Engineer: Which surface of the target does this antibody Fv cover?

Analyst: It covers a patch of strands and adjoining loops, along with an arginine-rich helical stretch, on a BON domain-containing protein from Kineococcus. Every structure and binding change here is computed from a model of the interface, not measured.

Engineer: The target sequence is: MEPLIVQRLRDAAEDRRVDPDRTADVTLHLIGGRSLTGSVLAVEDGAAYLDLTGVPTVVDLTTIVAAD

The starting design is: VH: EVQLQQSGAELVKPGASVKLSCTASGFTITTFSMHWVKQRPEQGLEWIGRIYPDSGNTKYDPKFQGKATITADTSSNTAYLQLSSLTSEDTAVYYCARGLFMDYWGQGTTLTVSS VL: DIVLTQSQKFMSTSVGDRVSVTCKASQNVGGWLAWYQQKPGQSPKALIYSATNRHSGVPDRFTGSGSGTDFTLTISNVQSEDLAEYFCQQLYSDPSTFGGGTKLEIK

A model of the two together, with the target as the first chain:
């Protein structure tokens, strides 16, 4: 897991928690070629916690190959 | 086994400050957010705020801005809640809890502010 | 701030019954809602996360449902040890907020 990806996701989570309505979504590119787009609420316990249009989604950090 | 051990009951005078502690075992606090919650019988549960111990980043409910200061000492695996300028409104039980989902809670610390 | 309203402050039931505790959010929180149980003299215990998912060790008679603004904790086959206060919490935005609680009494 690249340290820059984790830090980017943590920054996004902080920005969202300050102003959820003005925070851009992130796209996570996963092992196997899948991707998920949503807003990040938290990064803890080895996971990213995403809101996918109201659906809570927990993504194992080890499955993330890129974030943009 | 995950446990959060909180410091003992406090009896303090108005205008003083107090620092409550929450020591974790069974996990390292740098892997979670750590939260503080106030409970009074008539007011229910109130979220005070959280800290991310690895960065020191904190966030507070505006009602507790200036009242509460949340810190952590990663070397002792301990989170702290400092309350300043105490009044009778600060008389409550204070809990620490782990993570976004607050899956584990400490046993609570009773604070009594009495003249 | 997002206000969570638990309209029934007090409920009474009997062993074996089915009861539902409701929680209404003042704005859409998606599925970012949790439920807690607090027995007399104890700290809160996590029951449900993400509106519908039971925490490990929680009996399957506890079921969470709903999304958006209307949420329900259902306790089927109520047991005497379910005597507690039940709280909802929204995790959608800061500050995180709790419902006012529902005290369940077992006859």
């Amino acid at each position: 897991m690249e340290p820059l990806i984790v830090q980017r996701l943590r920054d996004a989570a902080e920005d969202r928690r300050v102003d959820p309505d003005r925070t851009a979504d992130v796209t996570l590119h996963l092992i196997g070629g899948r991707s998920l787009t949503g807003s990040v609420l938290a990064v803890e316990d080895g996971a990213a916690y995403l809101d996918l249009t109201g659906v809570p989604t927990v993504v194992d950090l080890t499955t993330i190959v890129a974030a943009d | 086994e995950v446990q959060l051990q909180q410091s003992g009951a406090e009896l303090v005078k108005p205008g003083a400050s107090v620092k409550l502690s929450c020591t974790a075992s069974g996990f390292t606090i740098t892997t979670f957010s750590m939260h503080w919650v106030k409970q009074r019988p008539e007011q229910g549960l109130e979220w005070i705020g959280r800290i991310y111990p690895d960065s020191g980043n904190t966030k507070y409910d505006p009602k507790f801005q200036g009242k509460a200061t949340i810190t952590a000492d990663t070397s002792s695996n301990t989170a702290y809640l400092q309350l300043s300028s105490l009044t009778s409104e600060d008389t409550a039980v204070y809990y620490c809890a782990r993570g976004l989902f607050m899956d584990y809670w400490g046993q609570g610390t009773t604070l009594t502010v009495s003249s | 701030d997002i206000v969570l309203t638990q309209s029934q402050k007090f409920m009474s039931t009997s062993v074996g019954d089915r009861v539902s505790v409701t929680c209404k959010a003042s704005q859409n929180v998606g599925g970012w809602l949790a439920w807690y149980q607090q027995k007399p003299g104890q700290s809160p215990k996590a029951l449900i996360y993400s509106a519908t998912n039971r925490h490990s060790g929680v009996p399957d008679r506890f079921t969470g449902s709903g999304s958006g603004t209307d949420f329900t904790l259902t306790i089927s086959n109520v047991q005497s040890e379910d005597l507690a206060e039940y709280f909802c919490q929204q995790l959608y935005s800061d500050p995180s907020t709790f419902g006012g609680g529902t005290k369940l009494e077992i006859k």

Analyst: Numbering runs sequentially along each chain, with no antibody scheme. I mark binder residues HC for heavy chain or LC for light chain; unmarked residues are the target's.

Engineer: Round one is HC L100F, in CDR-H3. The leucine rests against Ala42 and Tyr49, and its backbone hydrogen-bonds to Glu44. What's the likely effect?

Analyst: Likely no real change, so the start remains the working design. The phenylalanine keeps the backbone bond and Ala42, trading Tyr49 for Arg17 and Leu41. One hydrophobic side chain seems to stand in for another.

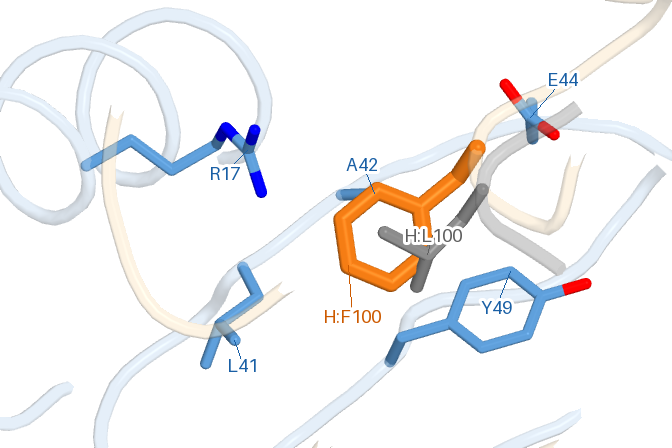
HC L100F, with the old side chain gray, the new one orange, and target Arg17, Leu41, Ala42, Glu44 and Tyr49 blue. Dashes in these pictures mark polar contacts in a single prediction; the discussion ignores those that don't recur across predictions.

Engineer: Round two combines HC T31K, K59V and F101I. The threonine bonds backbone to backbone with Asp45, the lysine grazes Arg17 and Val18, and the phenylalanine lies against Tyr49. Which binds more tightly, variant or working design?

Analyst: Neither; they look equivalent in the prediction, and the swaps are dropped. HC Lys31 keeps the Asp45 bond, presumably because it needs no particular side chain. HC Val59 has no stable contact, HC Ile101 only brushes Tyr49, and LC Asp94 loses its salt bridge to Arg17, without evident net cost.

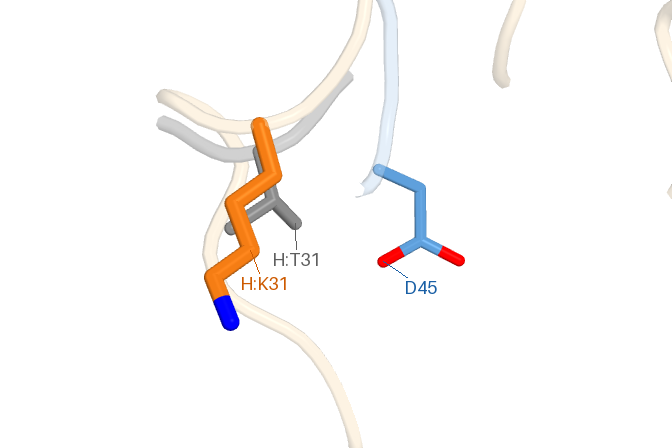
HC T31K beside target Asp45.

Engineer: Round three is LC P95L, at a CDR-L3 proline with no lasting target contact. Does binding rise?

Analyst: No, predicted binding stays flat, and the proline stays. The leucine also sits clear of the target. Elsewhere, HC Tyr52 meets Arg17 and HC Asn57 hydrogen-bonds to Glu14, while Arg17 loses its packing with HC Arg50 and its bridge to LC Asp94. These shifts may cancel.

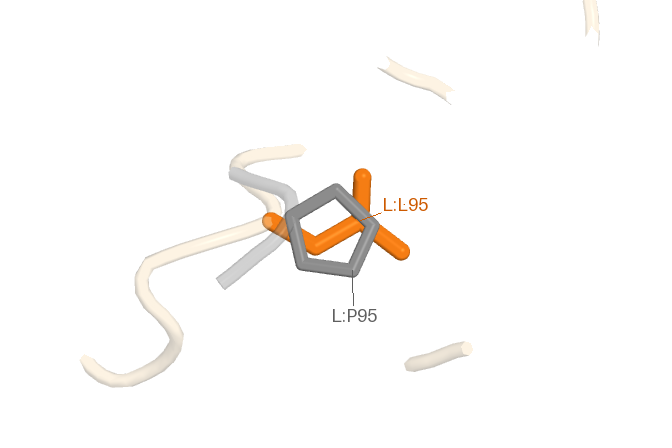
LC P95L, with no target residue near enough to show.

Engineer: Round four is LC T52S, in CDR-L2, where the threonine has no settled contact. Does the variant gain or lose affinity?

Analyst: Neither; modelled affinity is unchanged, as is the working design. Serine doesn't engage the target either, so the missing methyl group probably matters little.

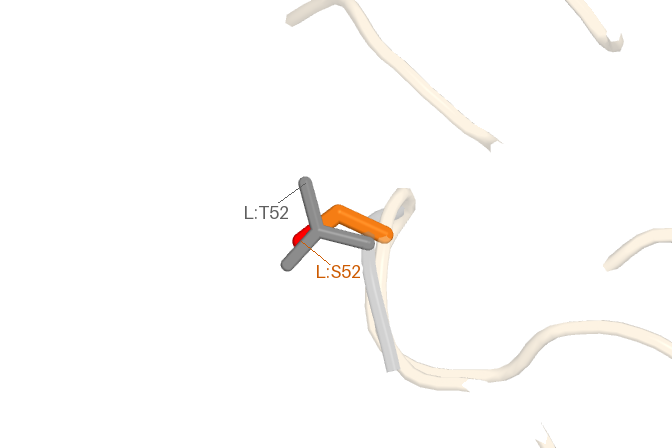
LC T52S, with no target residue in drawing range.

Engineer: Round five brings HC S33Y, HC Y52D and LC S50G. HC Ser33 hydrogen-bonds to Glu44 through backbone and side chain, HC Tyr52 skims Ala42 and Glu44, and LC Ser50 sits against Pro56. What's the likely effect?

Analyst: Likely a large loss in binding, so none is kept. The variant has no reliable placement on the target. Tyrosine might crowd Glu44, or aspartate might repel it, but I can't separate the swaps.

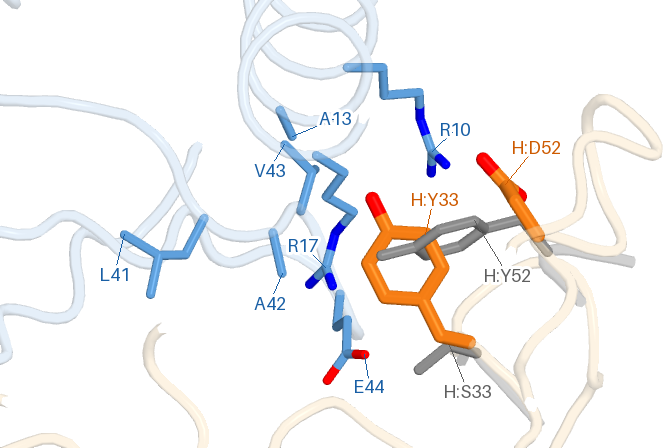
HC S33Y and Y52D among target residues including Arg10, Arg17, Ala42 and Glu44.

Engineer: Round six is LC S50F alone, replacing that serine against Pro56. Which binds more tightly, this or the working design?

Analyst: Neither, by the prediction, so serine stays. The ring reaches Tyr49 and Val58 as well as Pro56. There is evidently room for it, but the extra contact brings no apparent benefit.

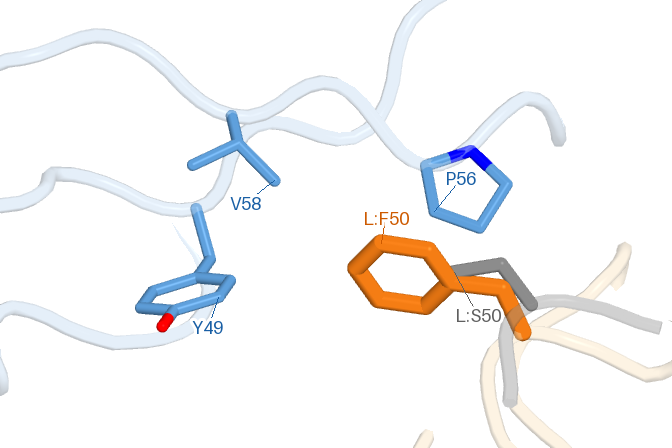
LC S50F with target Tyr49, Pro56 and Val58.

Engineer: Round seven is HC D54E, N57E and F101L. The aspartate forms a salt bridge with Arg10, the asparagine has no consistent partner, and the phenylalanine leans on Tyr49. Does binding rise?

Analyst: Yes, predicted binding rises, and all three swaps enter the working design. HC Glu57 bridges to Arg17, despite lying against the like-charged Glu14. HC Glu54 only grazes Arg10, and HC Leu101 still meets Tyr49. HC Tyr52 settles against Arg17 and Glu44, while LC Asp94 lets go of Arg17. Added negative charge facing the helical arginines plausibly helps, though no swap is isolated.

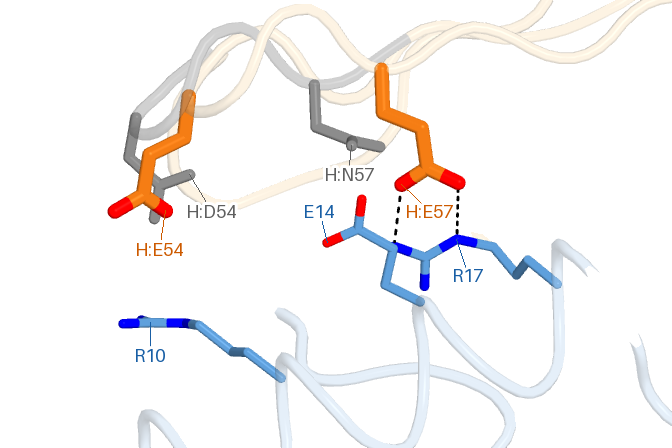
HC N57E and D54E with target Arg10, Glu14 and Arg17.

Engineer: Round eight is HC S33R, R50K and E57G. The serine hydrogen-bonds to Glu44, the arginine sits near the like-charged Arg17, and the glutamate touches Glu14 and bridges to Arg17. Is affinity gained or lost?

Analyst: It is predicted to fall sharply, and the swaps are discarded. No trustworthy bound arrangement emerges. Arginine may be too long for the serine's place, whatever its attraction to Glu44, and glycine cannot keep the salt bridge, but the blame can't be assigned.

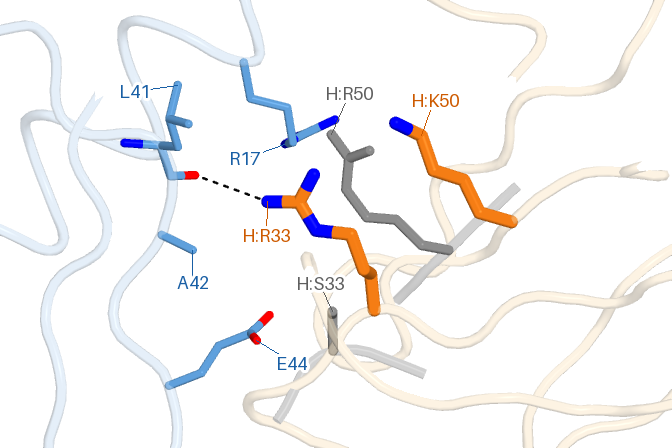
HC S33R and R50K with target Arg17, Leu41, Ala42 and Glu44.

Engineer: Round nine is LC W32D, in CDR-L1. The tryptophan lies across Leu41, Tyr49, Leu50, Asp51 and Pro56, and hydrogen-bonds to Asp51. What's the likely effect?

Analyst: Likely a large loss, so tryptophan stays. The complex is too uncertain to read contacts from. Aspartate probably leaves this largely hydrophobic patch uncovered while setting a negative charge beside Asp51.

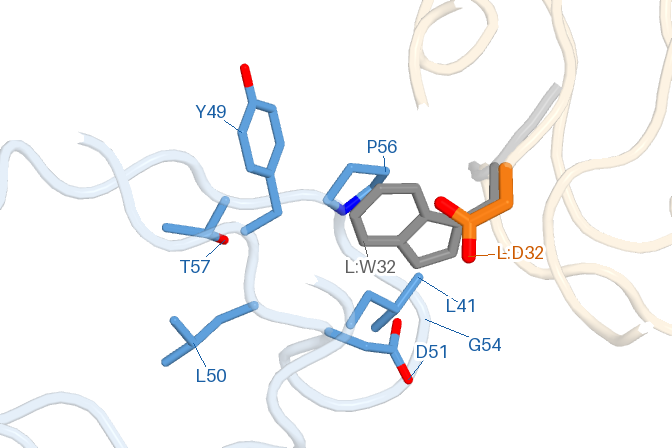
LC W32D laid onto the earlier design's pose, with target residues including Leu41, Tyr49, Asp51 and Pro56.

Engineer: Round ten is HC G99T, at a CDR-H3 glycine that just reaches Glu44. Which binds more tightly, variant or working design?

Analyst: The working design, by a wide predicted margin, and it stands. The variant finds no dependable position. Perhaps a branched side chain has no room near Glu44, or the loop needs glycine's backbone freedom.

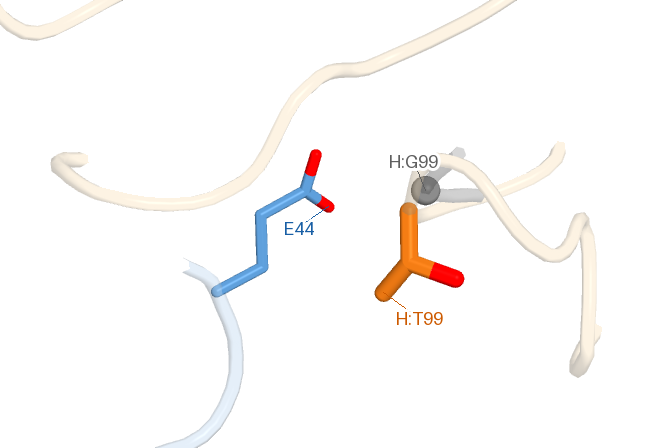
HC G99T beside target Glu44.

Engineer: Round eleven is LC Y92N, in CDR-L3, where the tyrosine's backbone hydrogen-bonds to Arg16. Does binding rise?

Analyst: No, computed binding falls steeply, so tyrosine is retained. The asparagine only brushes Arg16, without the bond. LC Trp32 also loses Tyr49, and HC Tyr52 loses Glu44. The tyrosine ring may support the surrounding loops, so even a backbone bond could depend on the side chain.

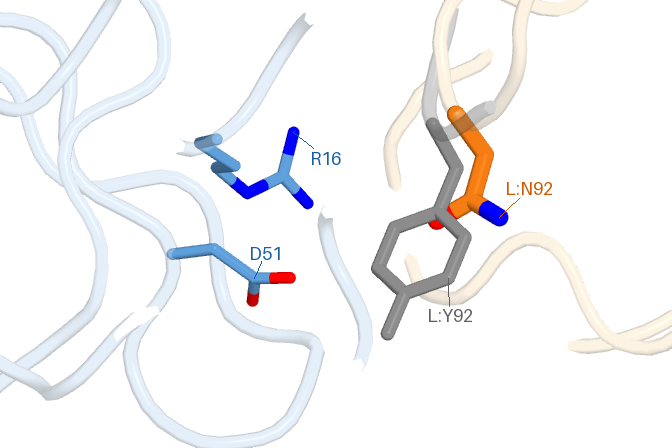
LC Y92N with target Arg16 and Asp51.

Engineer: Round twelve is HC L100H. The leucine still touches Ala42 and Tyr49, with its backbone bonded to Glu44. Does the variant gain or lose affinity?

Analyst: It loses a great deal in the prediction and is set aside. Histidine keeps the backbone bond and touches Leu41 and Ala42 but not Tyr49, while HC Tyr52 slips off Glu44. Phenylalanine gave up Tyr49 harmlessly in round one, so histidine's polarity is the likelier problem.

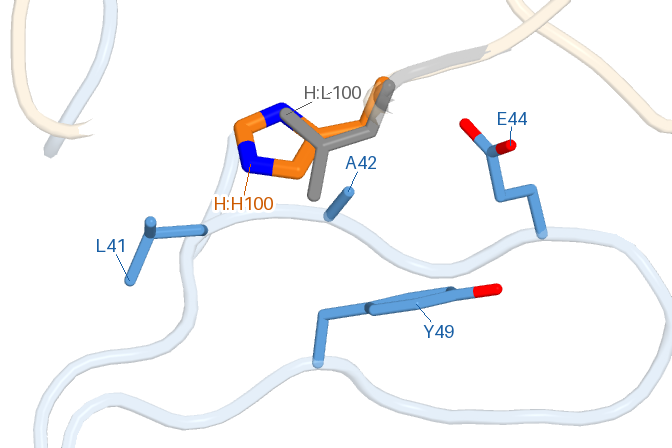
HC L100H with target Leu41, Ala42, Glu44 and Tyr49.

Engineer: Round thirteen joins HC T31Y, HC R50W and LC W32N. The threonine has its backbone bond to Asp45, the arginine neighbours Arg17, and LC Trp32 covers the patch around Tyr49 and Asp51. What's the likely effect?

Analyst: Likely a large loss, and nothing carries forward. There is no credible docked structure. Removing LC Trp32 could suffice, given round nine, but the bulky HC substitutions may contribute.

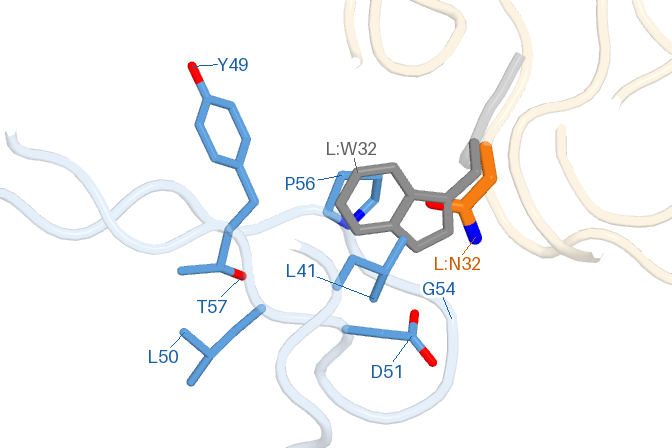
LC W32N laid onto the earlier design's pose, with target residues including Leu41, Tyr49, Asp51 and Pro56.

Engineer: Round fourteen applies LC P95L to the current working design, where the proline still has no lasting contact. Which binds more tightly?

Analyst: The variant is predicted to, and it becomes the working design. The leucine stays off the target, but neighbouring LC Asp94 regains packing against Arg17, while HC Tyr52 loses Glu44. The effect is probably indirect, through loop shape. Since this swap was neutral in round three, its value seems to depend on the HC swaps adopted since.

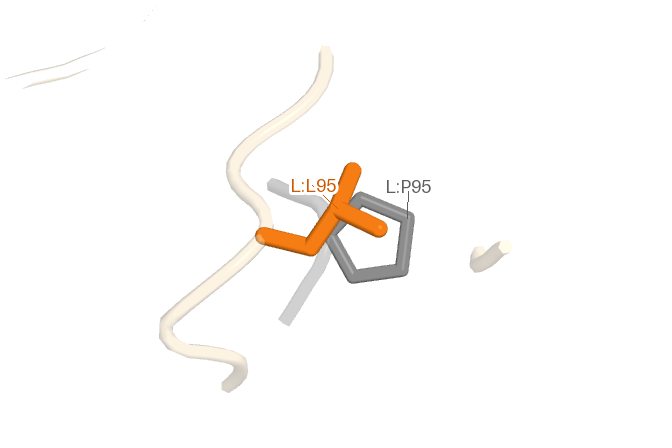
LC P95L, with no target residue close enough to appear.

Engineer: Round fifteen is LC L91A, at a CDR-L3 leucine in slight contact with Leu41. Does binding rise?

Analyst: Yes, modelled binding rises, and the swap is kept. Alanine touches Leu41 just as lightly, while HC Phe32 now rests against Glu44. Less bulk may let the loops settle, though the local contacts don't explain the gain.

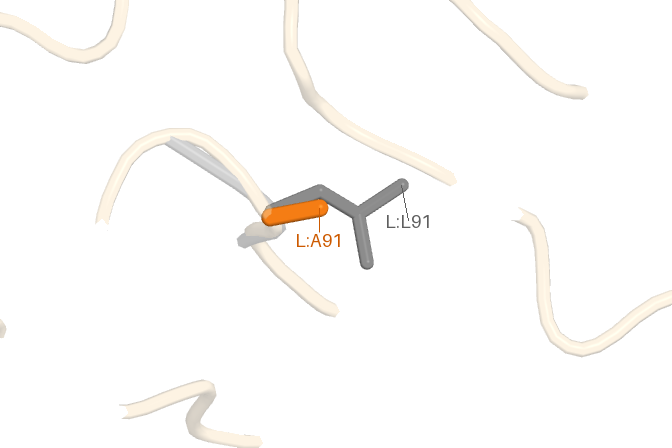
LC L91A beside target Leu41.

Engineer: Round sixteen returns to HC L100F, with the leucine still against Ala42 and Tyr49 and backbone-bonded to Glu44. Is affinity gained or lost?

Analyst: Neither; expected affinity is about the same, so leucine stays. Phenylalanine keeps those contacts and adds Leu41, while HC Phe32 comes away from Glu44. Again, either hydrophobic residue seems to fit.

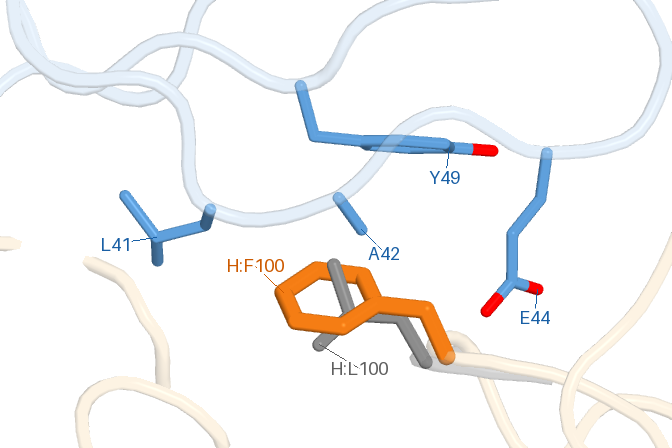
HC L100F with target Leu41, Ala42, Glu44 and Tyr49.

Engineer: Which design is best overall?

Analyst: The one carrying HC D54E, N57E and F101L with LC L91A and P95L. Its predicted binding is far better than the start's, and its interface is confidently modelled. Its sequence is: VH: EVQLQQSGAELVKPGASVKLSCTASGFTITTFSMHWVKQRPEQGLEWIGRIYPESGETKYDPKFQGKATITADTSSNTAYLQLSSLTSEDTAVYYCARGLLMDYWGQGTTLTVSS VL: DIVLTQSQKFMSTSVGDRVSVTCKASQNVGGWLAWYQQKPGQSPKALIYSATNRHSGVPDRFTGSGSGTDFTLTISNVQSEDLAEYFCQQAYSDLSTFGGGTKLEIK

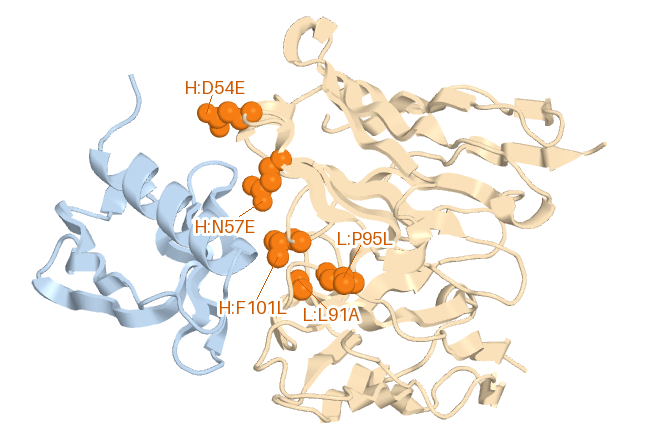
The whole final complex, with the target pale blue, the binder pale orange, and side chains that differ from the start as orange spheres.

Engineer: What does this target want from a binder?

Analyst: On the strands, the predictions favor hydrophobic cover: LC Trp32 across the patch around Tyr49 with a hydrogen bond to Asp51, leucine or phenylalanine at HC 100, and a nonpolar residue at HC 101. Around Glu44 they favor small residues, namely the hydrogen-bonding HC Ser33, changed only in combinations, and HC Gly99. Backbone bonds from HC Thr31 to Asp45, LC Gly31 to Gly54 and LC Tyr92 to Arg16 complete the frame.

Toward the helix, they favor an acidic CDR-H2: in the final model HC Glu54 bridges to Arg10 and HC Glu57 to Arg17, though neither was tried alone. In CDR-L3 they favor LC Ala91 and, in this background, LC Leu95, probably for loop shape. They disfavor small polar replacements for LC Trp32 or LC Tyr92, histidine at HC 100, and added bulk at the small positions beside Glu44.